The target is a dinitrogenase iron-molybdenum cofactor biosynthesis domain-containing protein from Clostridia.

Target sequence: MKIAISSLDCGLDSKIDPRFGRAKFIVCYDSNTTDIECIDNSKNYNAVQGAGIKTAELVVQKNCDIVISGYLGPKAFNALNNANVKCYQKDSGTIAEAISEYEAGALSESTQANAKGHW

Starting nanobody, numbered sequentially along the chain: QVQLVESGGGLVQAGGSLRLSCAASGRLSSILTDGWFRQAPGKERESVAAILVSRDSLHYADSVKGRFTISRDNSKNTVYLQMNSLKPEDTAVYYCAALLLDERNGGYLKRYWGQGTQVTVSS

Predicted starting complex, target first:
């Protein structure tokens, strides 16, 4: 299973960036191999429009099964949902904490967008 | 290295109680979660209860809320699961688990599992 997390930096001790489309980095964790890939999202971070959709496309290209983030705009959420990528809510803490809480069943699955999309 | 050893499983009648213990050796660093999982025949392993260390809080599966209590004795490096009002659907192999952040080589998550202890609840 591959878990994508919007992040301020590249480490497991890095803080979650709660804004999915405007995160500088997307951290992809593979729970089977324990491999970590840190993806530079700065082009989408700086985008005038469409940051959320472009970030969602990046996550889909990496074959991630789920996303953990704090806020997803409607277009990003719909893109992830259409690609069968489940979304879970966490708006603070570290990347390692997000993974641990997801695996404990402590994160709520998002069933709709929860951001206006201008972040 | 961390090793986890469960004890306390067994056969019990519906409505009864059991207390599971998970003794840890070698645990000295960044624990993210301690917890209990279970796997019933023909089902996927599921989380039952967890201690979320960074949030200093507990999480329970809906199916066990109000009946099960997780706790930790730090002086003994032991995590407990008190199971009350047991039902036949609680029958499973119970595993204790710990997830640690290992900071070596740029950091990675390390999962440790016990060998499992059988809990059987008869009607």
């Amino acid at each position: 299973m591959k878990i994508a997390i919007s992040s301020l930096d590249c480490g497991l001790d890095s803080k979650i960036d709660p804004r999915f489309g405007r995160a500088k980095f997307i951290v992809c964790y593979d729970s089977n191999t324990t491999d970590i890939e840190c993806i530079d999202n700065s082009k989408n971070y700086n985008a005038v429009q469409g940051a959320g959709i472009k970030t969602a496309e990046l996550v889909v290209q990496k074959n991630c099964d789920i996303v953990i983030s704090g806020y997803l705009g409607p277009k990003a959420f719909n893109a992830l949902n259409n690609a069968n990528v489940k979304c879970y809510q966490k708006d603070s803490g570290t990347i390692a904490e997000a993974i641990s809480e997801y695996e404990a069943g402590a994160l709520s699955e998002s069933t709709q967008a929860n951001a206006k999309g201008h972040w | 290295q961390v090793q986890l050893v469960e004890s306390g499983g067994g056969l019990v009648q519906a409505g009864g109680s059991l207390r599971l213990s998970c003794a840890a050796s070698g645990r000295l660093s960044s624990i993210l979660t301690d917890g209990w999982f279970r796997q019933a025949p023909g089902k996927e392993r599921e989380s039952v209860a967890a201690i979320l260390v960074s949030r200093d809080s507990l999480h329970y599966a809906d199916s066990v809320k109000g009946r099960f209590t997780i706790s930790r004795d730090n002086s003994k490096n032991t995590v407990y699961l008190q199971m009350n009002s047991l039902k036949p659907e609680d029958t499973a192999v119970y595993y204790c688990a710990a997830l640690l952040l290992d900071e070596r080589n740029g950091g990675y998550l390390k999962r440790y599992w016990g060998q499992g202890t059988q809990v059987t609840v008869s009607s």

Every structure and every change in binding described here comes from computation, not experiment.

## Round 1: R55K

The mutation R55K, in the nanobody's CDR2, is predicted to leave binding about the same. R55 lies against target E101 and forms a salt bridge with it, whereas lysine keeps the positive charge but hardly reaches the glutamate. Losing the bridge at no clear cost suggests that it contributes little. The starting design remains the incumbent, the best design so far.

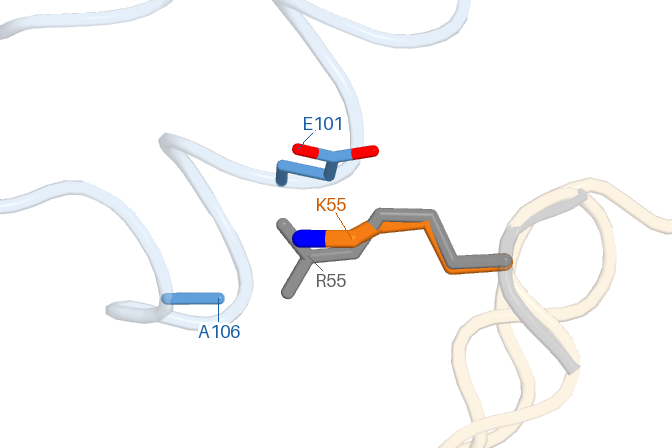
R55K beside target E101 and A106, with the old side chain in gray, the new one in orange and target residues in blue. Each close-up shows one of several predicted models, with close polar atoms joined by dashes; the text goes by what most predictions agree on, which may be fewer bonds.

## Round 2: L109K

In CDR3, L109K is predicted to weaken binding greatly. L109 rests on target Y29 and I99, a hydrophobic surface well suited to leucine. With lysine, the complex cannot be modelled reliably, so there are no new contacts to inspect. A likely cause is the cost of pulling a charged group out of water and into nonpolar surroundings. The incumbent keeps L109.

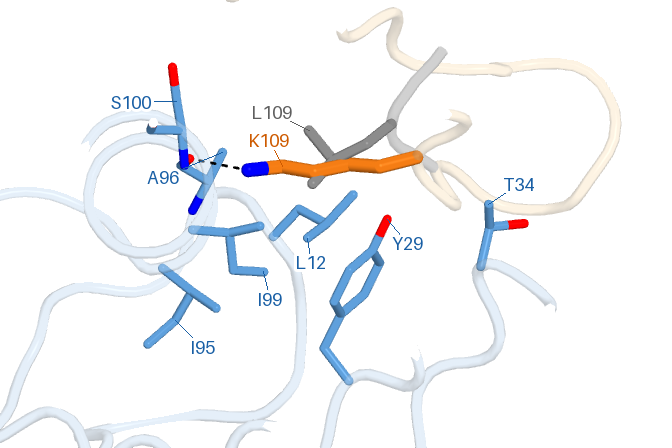
L109K among target residues including L12, Y29, A96 and I99.

## Round 3: L99F

L99F, also in CDR3, is predicted to improve binding. The leucine contacts only target S100, while phenylalanine extends along the same helix to E103 and A104. Elsewhere, binder F37 meets target A104, and binder T33 and R111 gain hydrogen bonds to target S100 and Y29, respectively, although binder S47 and R55 lose some packing. The broad ring probably covers the helix more fully. This design becomes the incumbent.

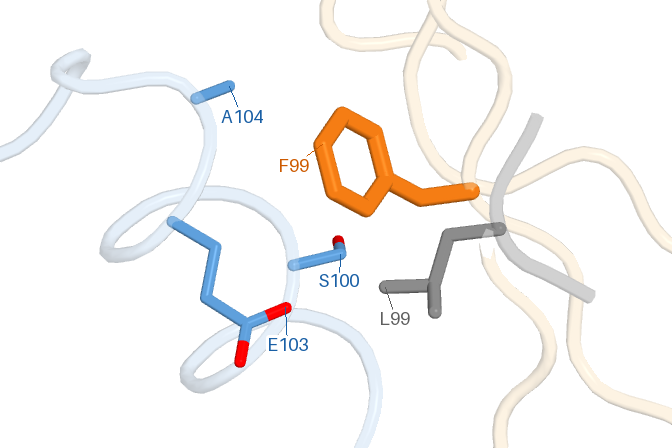
L99F with target S100, E103 and A104.

## Round 4: L32S and L52M

A design pairing L32S in CDR1 with L52M in CDR2 is predicted to bind far worse. Binder L32 sits against target A96 and S100, but the small, polar serine only grazes S100. Methionine at 52 retains the leucine's contacts with target E101 and A106. Lost packing at 32 is therefore the likelier cause, though the pair cannot establish that. Neither mutation is kept.

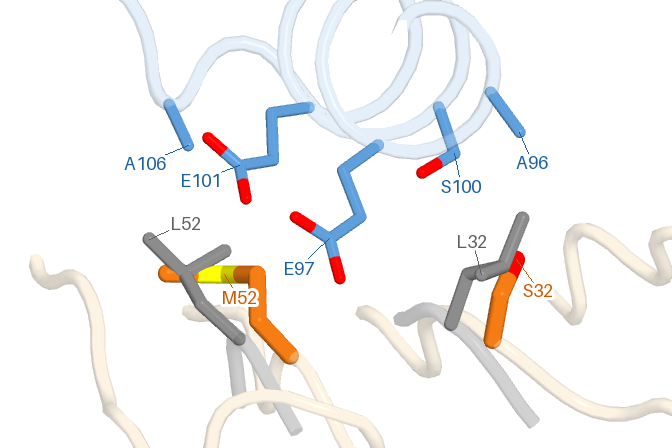
L32S and L52M with target A96, E97, S100, E101 and A106.

## Round 5: R111N

Predicted binding is essentially unchanged by R111N in CDR3. The arginine hydrogen-bonds to target Y29 and lies along target E103, forming a salt bridge with it. Asparagine is shorter and neutral, and offers only a hydrogen bond to E103. Either that bond compensates, or the arginine's contacts matter less than they appear to. The incumbent stands.

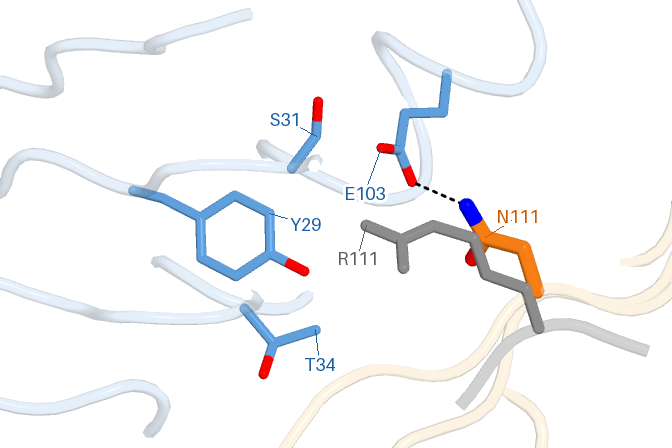
R111N near target Y29, S31, T34 and E103.

## Round 6: R111T

At the same position, R111T is predicted to make no appreciable difference to binding. Threonine scarcely contacts target E103 and has neither the arginine's salt bridge nor its hydrogen bond to target Y29. Together with the asparagine result, this suggests that polar contacts here add little, perhaps because water satisfies these groups about as well. R111 stays.

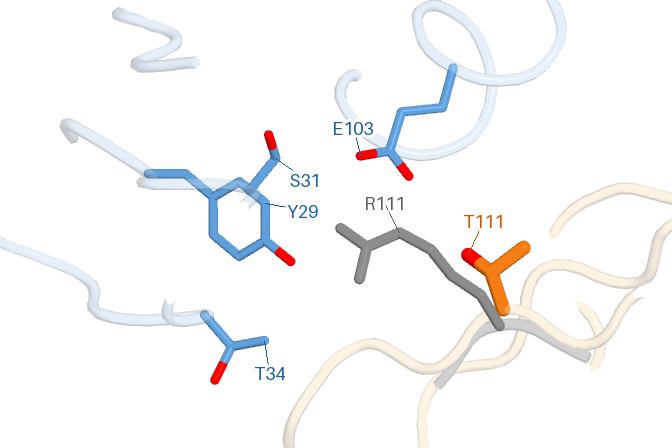
R111T near target Y29, S31, T34 and E103.

## Round 7: S54G

With S54G in CDR2, the nanobody is predicted to bind about as well as the incumbent. S54 touches target E97 and hydrogen-bonds to it, while glycine, having no side chain, is left with marginal contact. This looks like another dispensable polar interaction. Removing it brings no benefit either, so the serine is retained.

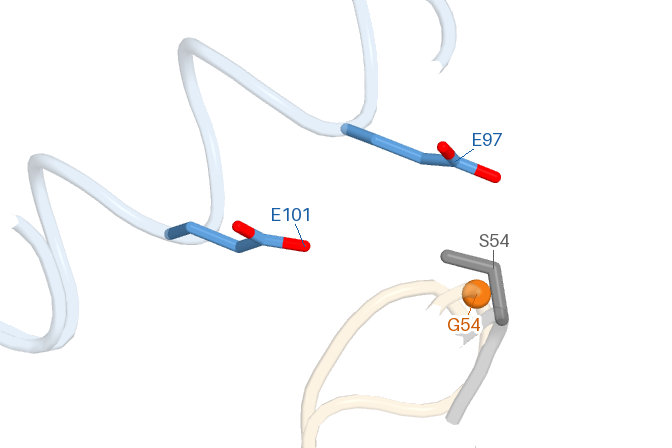
S54G beside target E97 and E101.

## Round 8: L52G

L52G, in CDR2, is predicted to impair binding. The leucine leans on target E101 and A106, whereas glycine makes no consistent contact. The surroundings shift too: binder S57 gains a hydrogen bond to target E101, and binder S54 loses its hold on target E97. Position 52 seems to need some nonpolar bulk, and glycine may also make the loop more flexible. The mutation is discarded.

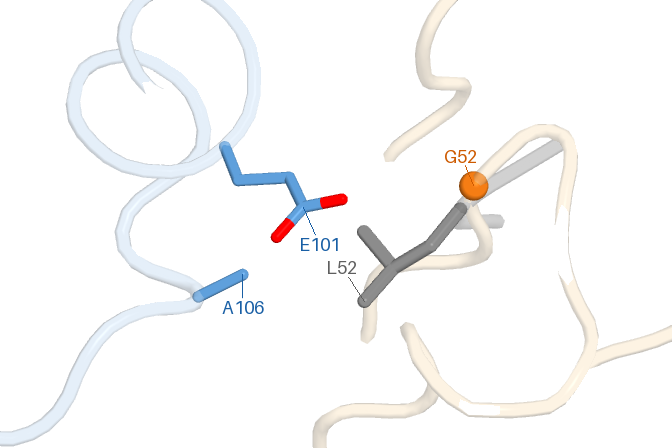
L52G with target E101 and A106.

## Round 9: A50F

The CDR2 mutation A50F is predicted to have little effect on binding. Alanine only brushes target A104, and phenylalanine settles against it. There is apparently room for a ring here, but the contacts do not explain why the added packing brings no gain. The incumbent keeps A50.

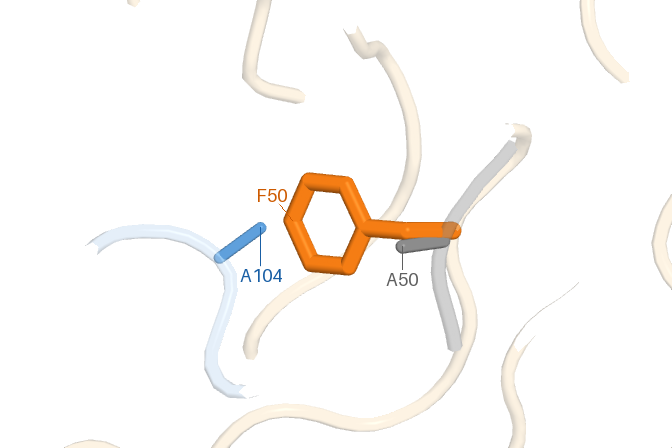
A50F next to target A104.

## Round 10: L32F and Y108Q

Together, L32F in CDR1 and Y108Q in CDR3 are predicted to weaken binding sharply. At 32, the ring keeps the leucine's contact with target A96 but exchanges S100 for E97. At 108, tyrosine and glutamine alike only skim target L12. Binder L109 also comes away from target L12 and Y29, which hints that the disturbance spreads across the hydrophobic part of the interface. This round cannot separate the two mutations, and both are dropped.

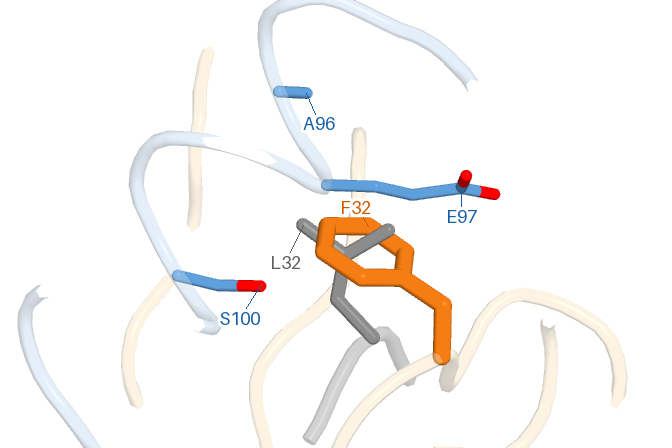
L32F with target A96, E97 and S100.

## Round 11: L32S and A50V

Combining L32S with A50V gives a design predicted to bind much more weakly. In the incumbent, L32 covers target A96 and S100, while A50 is at the edge of contact with target A104. The variant yields no trustworthy bound arrangement to compare. Suspicion falls on L32S, since both pairs containing it fare badly and position 50 tolerates phenylalanine, but serine has not been tested alone. The incumbent is unchanged.

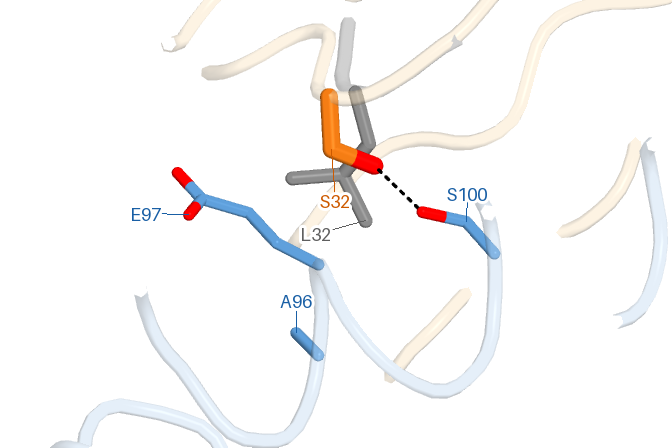
L32S with target A96, E97 and S100.

## Round 12: H59M and R111Y

The variant carrying H59M in CDR2 and R111Y in CDR3 is predicted to bind worse. Methionine preserves the histidine's packing against target A106 but loses its hydrogen bond to the backbone of target G105. Tyrosine preserves the arginine's hydrogen bond to target Y29 but gives up target E103. The tolerance seen at 111 points toward H59M, although a bulky tyrosine could carry its own cost. Neither is adopted.

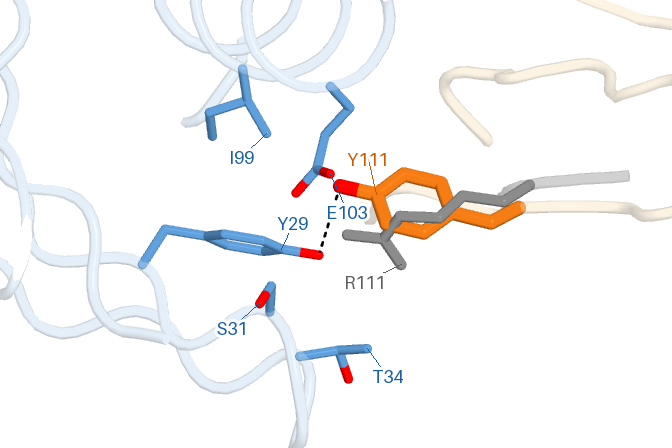
R111Y among target Y29, S31, T34, I99 and E103.

## Round 13: L32F

On its own, L32F is predicted to impair binding severely, so it could account for round 10 without Y108Q. Phenylalanine retains the leucine's contacts with target A96 and S100 and adds E97. In CDR3, Y108 reaches target T34, and the L109 backbone hydrogen-bonds to target Y29 as R111 stops doing so. These contacts do not explain so large a loss; possibly the rigid ring fits this part of the helix poorly. L32 stays.

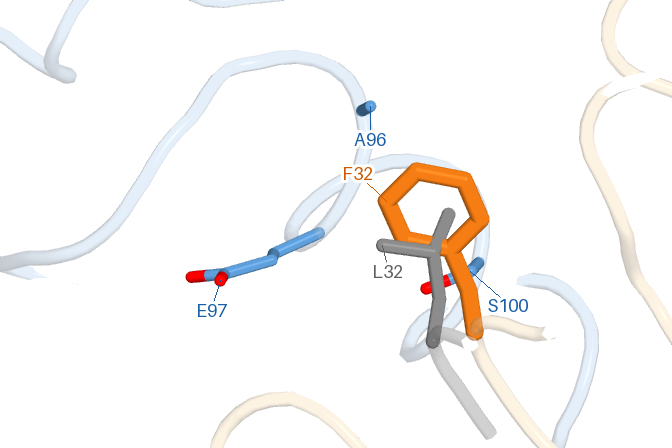
L32F beside target A96, E97 and S100.

## Round 14: T33A

T33A, in the binder's CDR1, is predicted to strengthen binding. The threonine hydrogen-bonds to target S100, while alanine makes only glancing contact with target A104. Binder F99 also loses contact with target S100, and binder R111 loses its hydrogen bond to target Y29. The contacts alone do not account for the gain, though a smaller side chain may ease crowding or avoid the cost of burying a hydroxyl. T33A joins L99F in the incumbent.

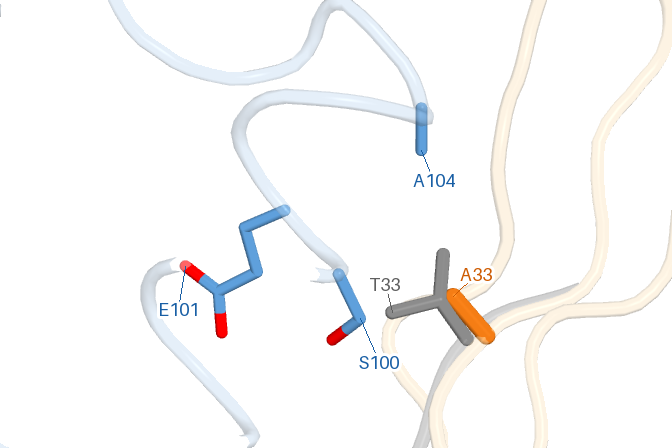
Binder mutation T33A with target S100, E101 and A104.

## Round 15: L52V and Y108R

With L52V in CDR2 and Y108R in CDR3, the nanobody is predicted to bind more tightly. Valine still meets target E101 but no longer reaches A106. Where Y108 hardly touches target L12, arginine engages the stretch from target T33 to D35: it hydrogen-bonds to the backbones of T33 and T34, lies against T34 and bonds to its side chain, and forms a salt bridge with D35. Binder H59 also moves its hydrogen bond from the backbone of target G105 to that of A106.

Arginine's long reach and charged, hydrogen-donating tip suit backbone carbonyls beside an aspartate. That makes Y108R the more plausible source of the gain, although neither mutation is tested alone. Both enter the incumbent.

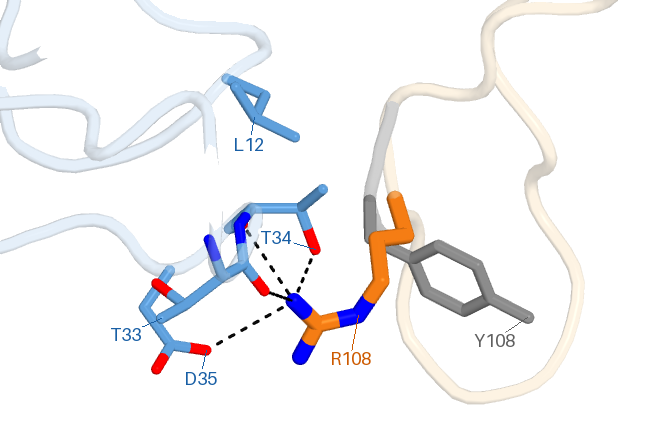
Y108R with target L12, T33, T34 and D35.

## Round 16: V52A and F99V

Shrinking two side chains through V52A and F99V is predicted to weaken binding. Alanine at 52 still contacts target E101. At 99, the ring's contacts with target E103 and A104 give way to valine's with S100 and E103. Binder R111 also loses hydrogen bonds to target Y29 and the S31 backbone. Earlier rounds suggest that some bulk helps at both positions, so either mutation could contribute. The incumbent keeps V52 and F99.

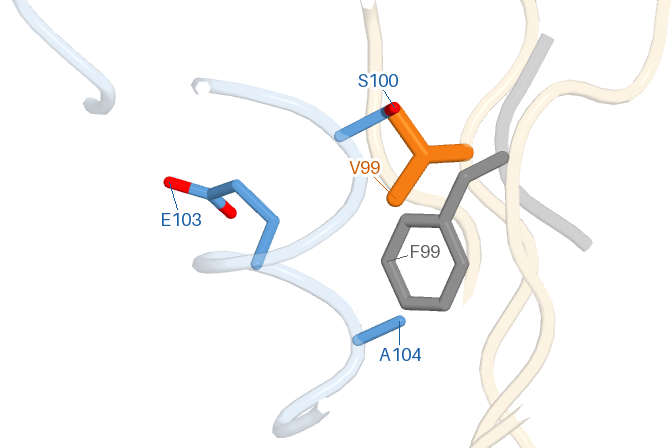
F99V with target S100, E103 and A104.

## Round 17: F99W

F99W is predicted to leave binding roughly where it is. Tryptophan keeps the phenylalanine's contacts with target E103 and A104, adds S100 and hydrogen-bonds to E103. Meanwhile, binder L109 loses its packing against target L12 and A96. Either aromatic ring seems to serve, with the larger one's local gains perhaps offset by those losses. F99 is retained.

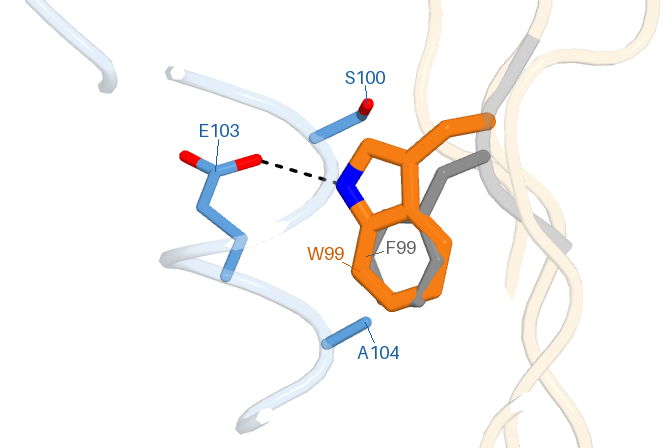
F99W with target S100, E103 and A104.

## Round 18: L32D

The L32D variant is predicted to bind more weakly than the incumbent. Aspartate stays in contact with target S100 and hydrogen-bonds to it, but loses the leucine's contact with target A96 and brings a negative charge close to target E97. Binder R108 also loses its bonds to the backbone of target T33 and T34. Repulsion and lost hydrophobic packing probably outweigh the new hydrogen bond, and the mutation is set aside.

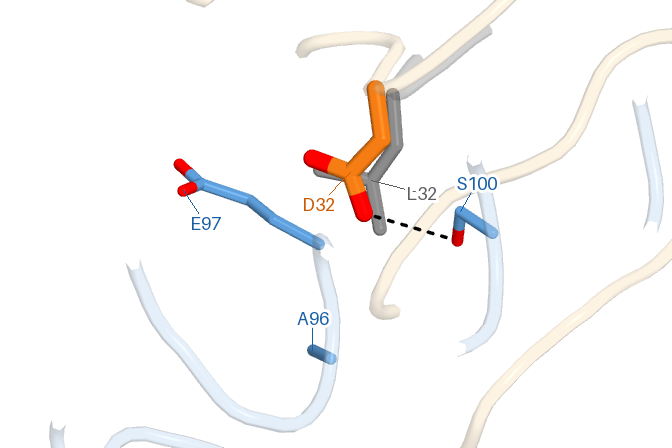
L32D beside target A96, E97 and S100.

## What the predictions favor

The best design is the incumbent from round 15, carrying T33A, L52V, L99F and Y108R. It is predicted to bind far better than the starting nanobody, and its interface is modelled with confidence.

Final sequence: QVQLVESGGGLVQAGGSLRLSCAASGRLSSILADGWFRQAPGKERESVAAIVVSRDSLHYADSVKGRFTISRDNSKNTVYLQMNSLKPEDTAVYYCAAFLLDERNGGRLKRYWGQGTQVTVSS

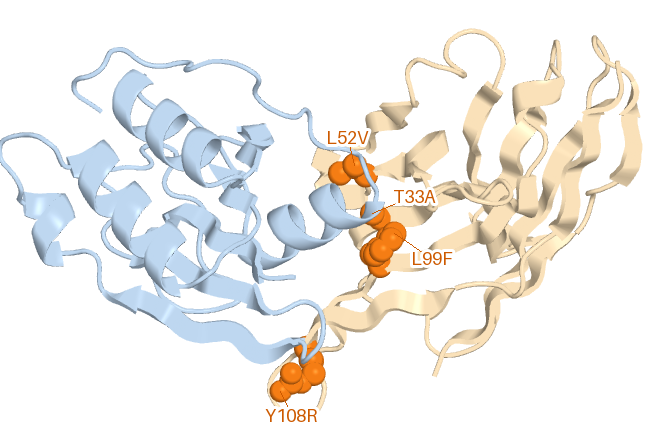
The whole final complex, with the target in pale blue, the binder in pale orange and side chains that differ from the start as orange spheres.

The predictions favor a binder that covers the target helix from A96 to A104 with nonpolar side chains of suitable size. Leucine is preferred at binder position 32, against target A96 and S100, and at 109, against target L12, Y29, A96 and I99. Binder position 99 does best with an aromatic ring over target E103 and A104, while 33 does better with alanine than threonine. At 52, the predictions support an aliphatic residue such as valine or leucine against target E101.

Among polar contacts, the most promising is arginine at binder position 108, reaching target T33, T34 and D35, though its benefit is seen only alongside L52V. Binder H59, bonded to the target backbone, may also be worth preserving. Positions 50, 54, 55 and 111 accept the single mutations tried with little predicted change, so a visible salt bridge or hydrogen bond need not be an important one.

The changes to avoid are lysine at 109, glycine at 52, and phenylalanine, aspartate or probably serine at 32. Shrinking 52 and 99 together is also disfavored.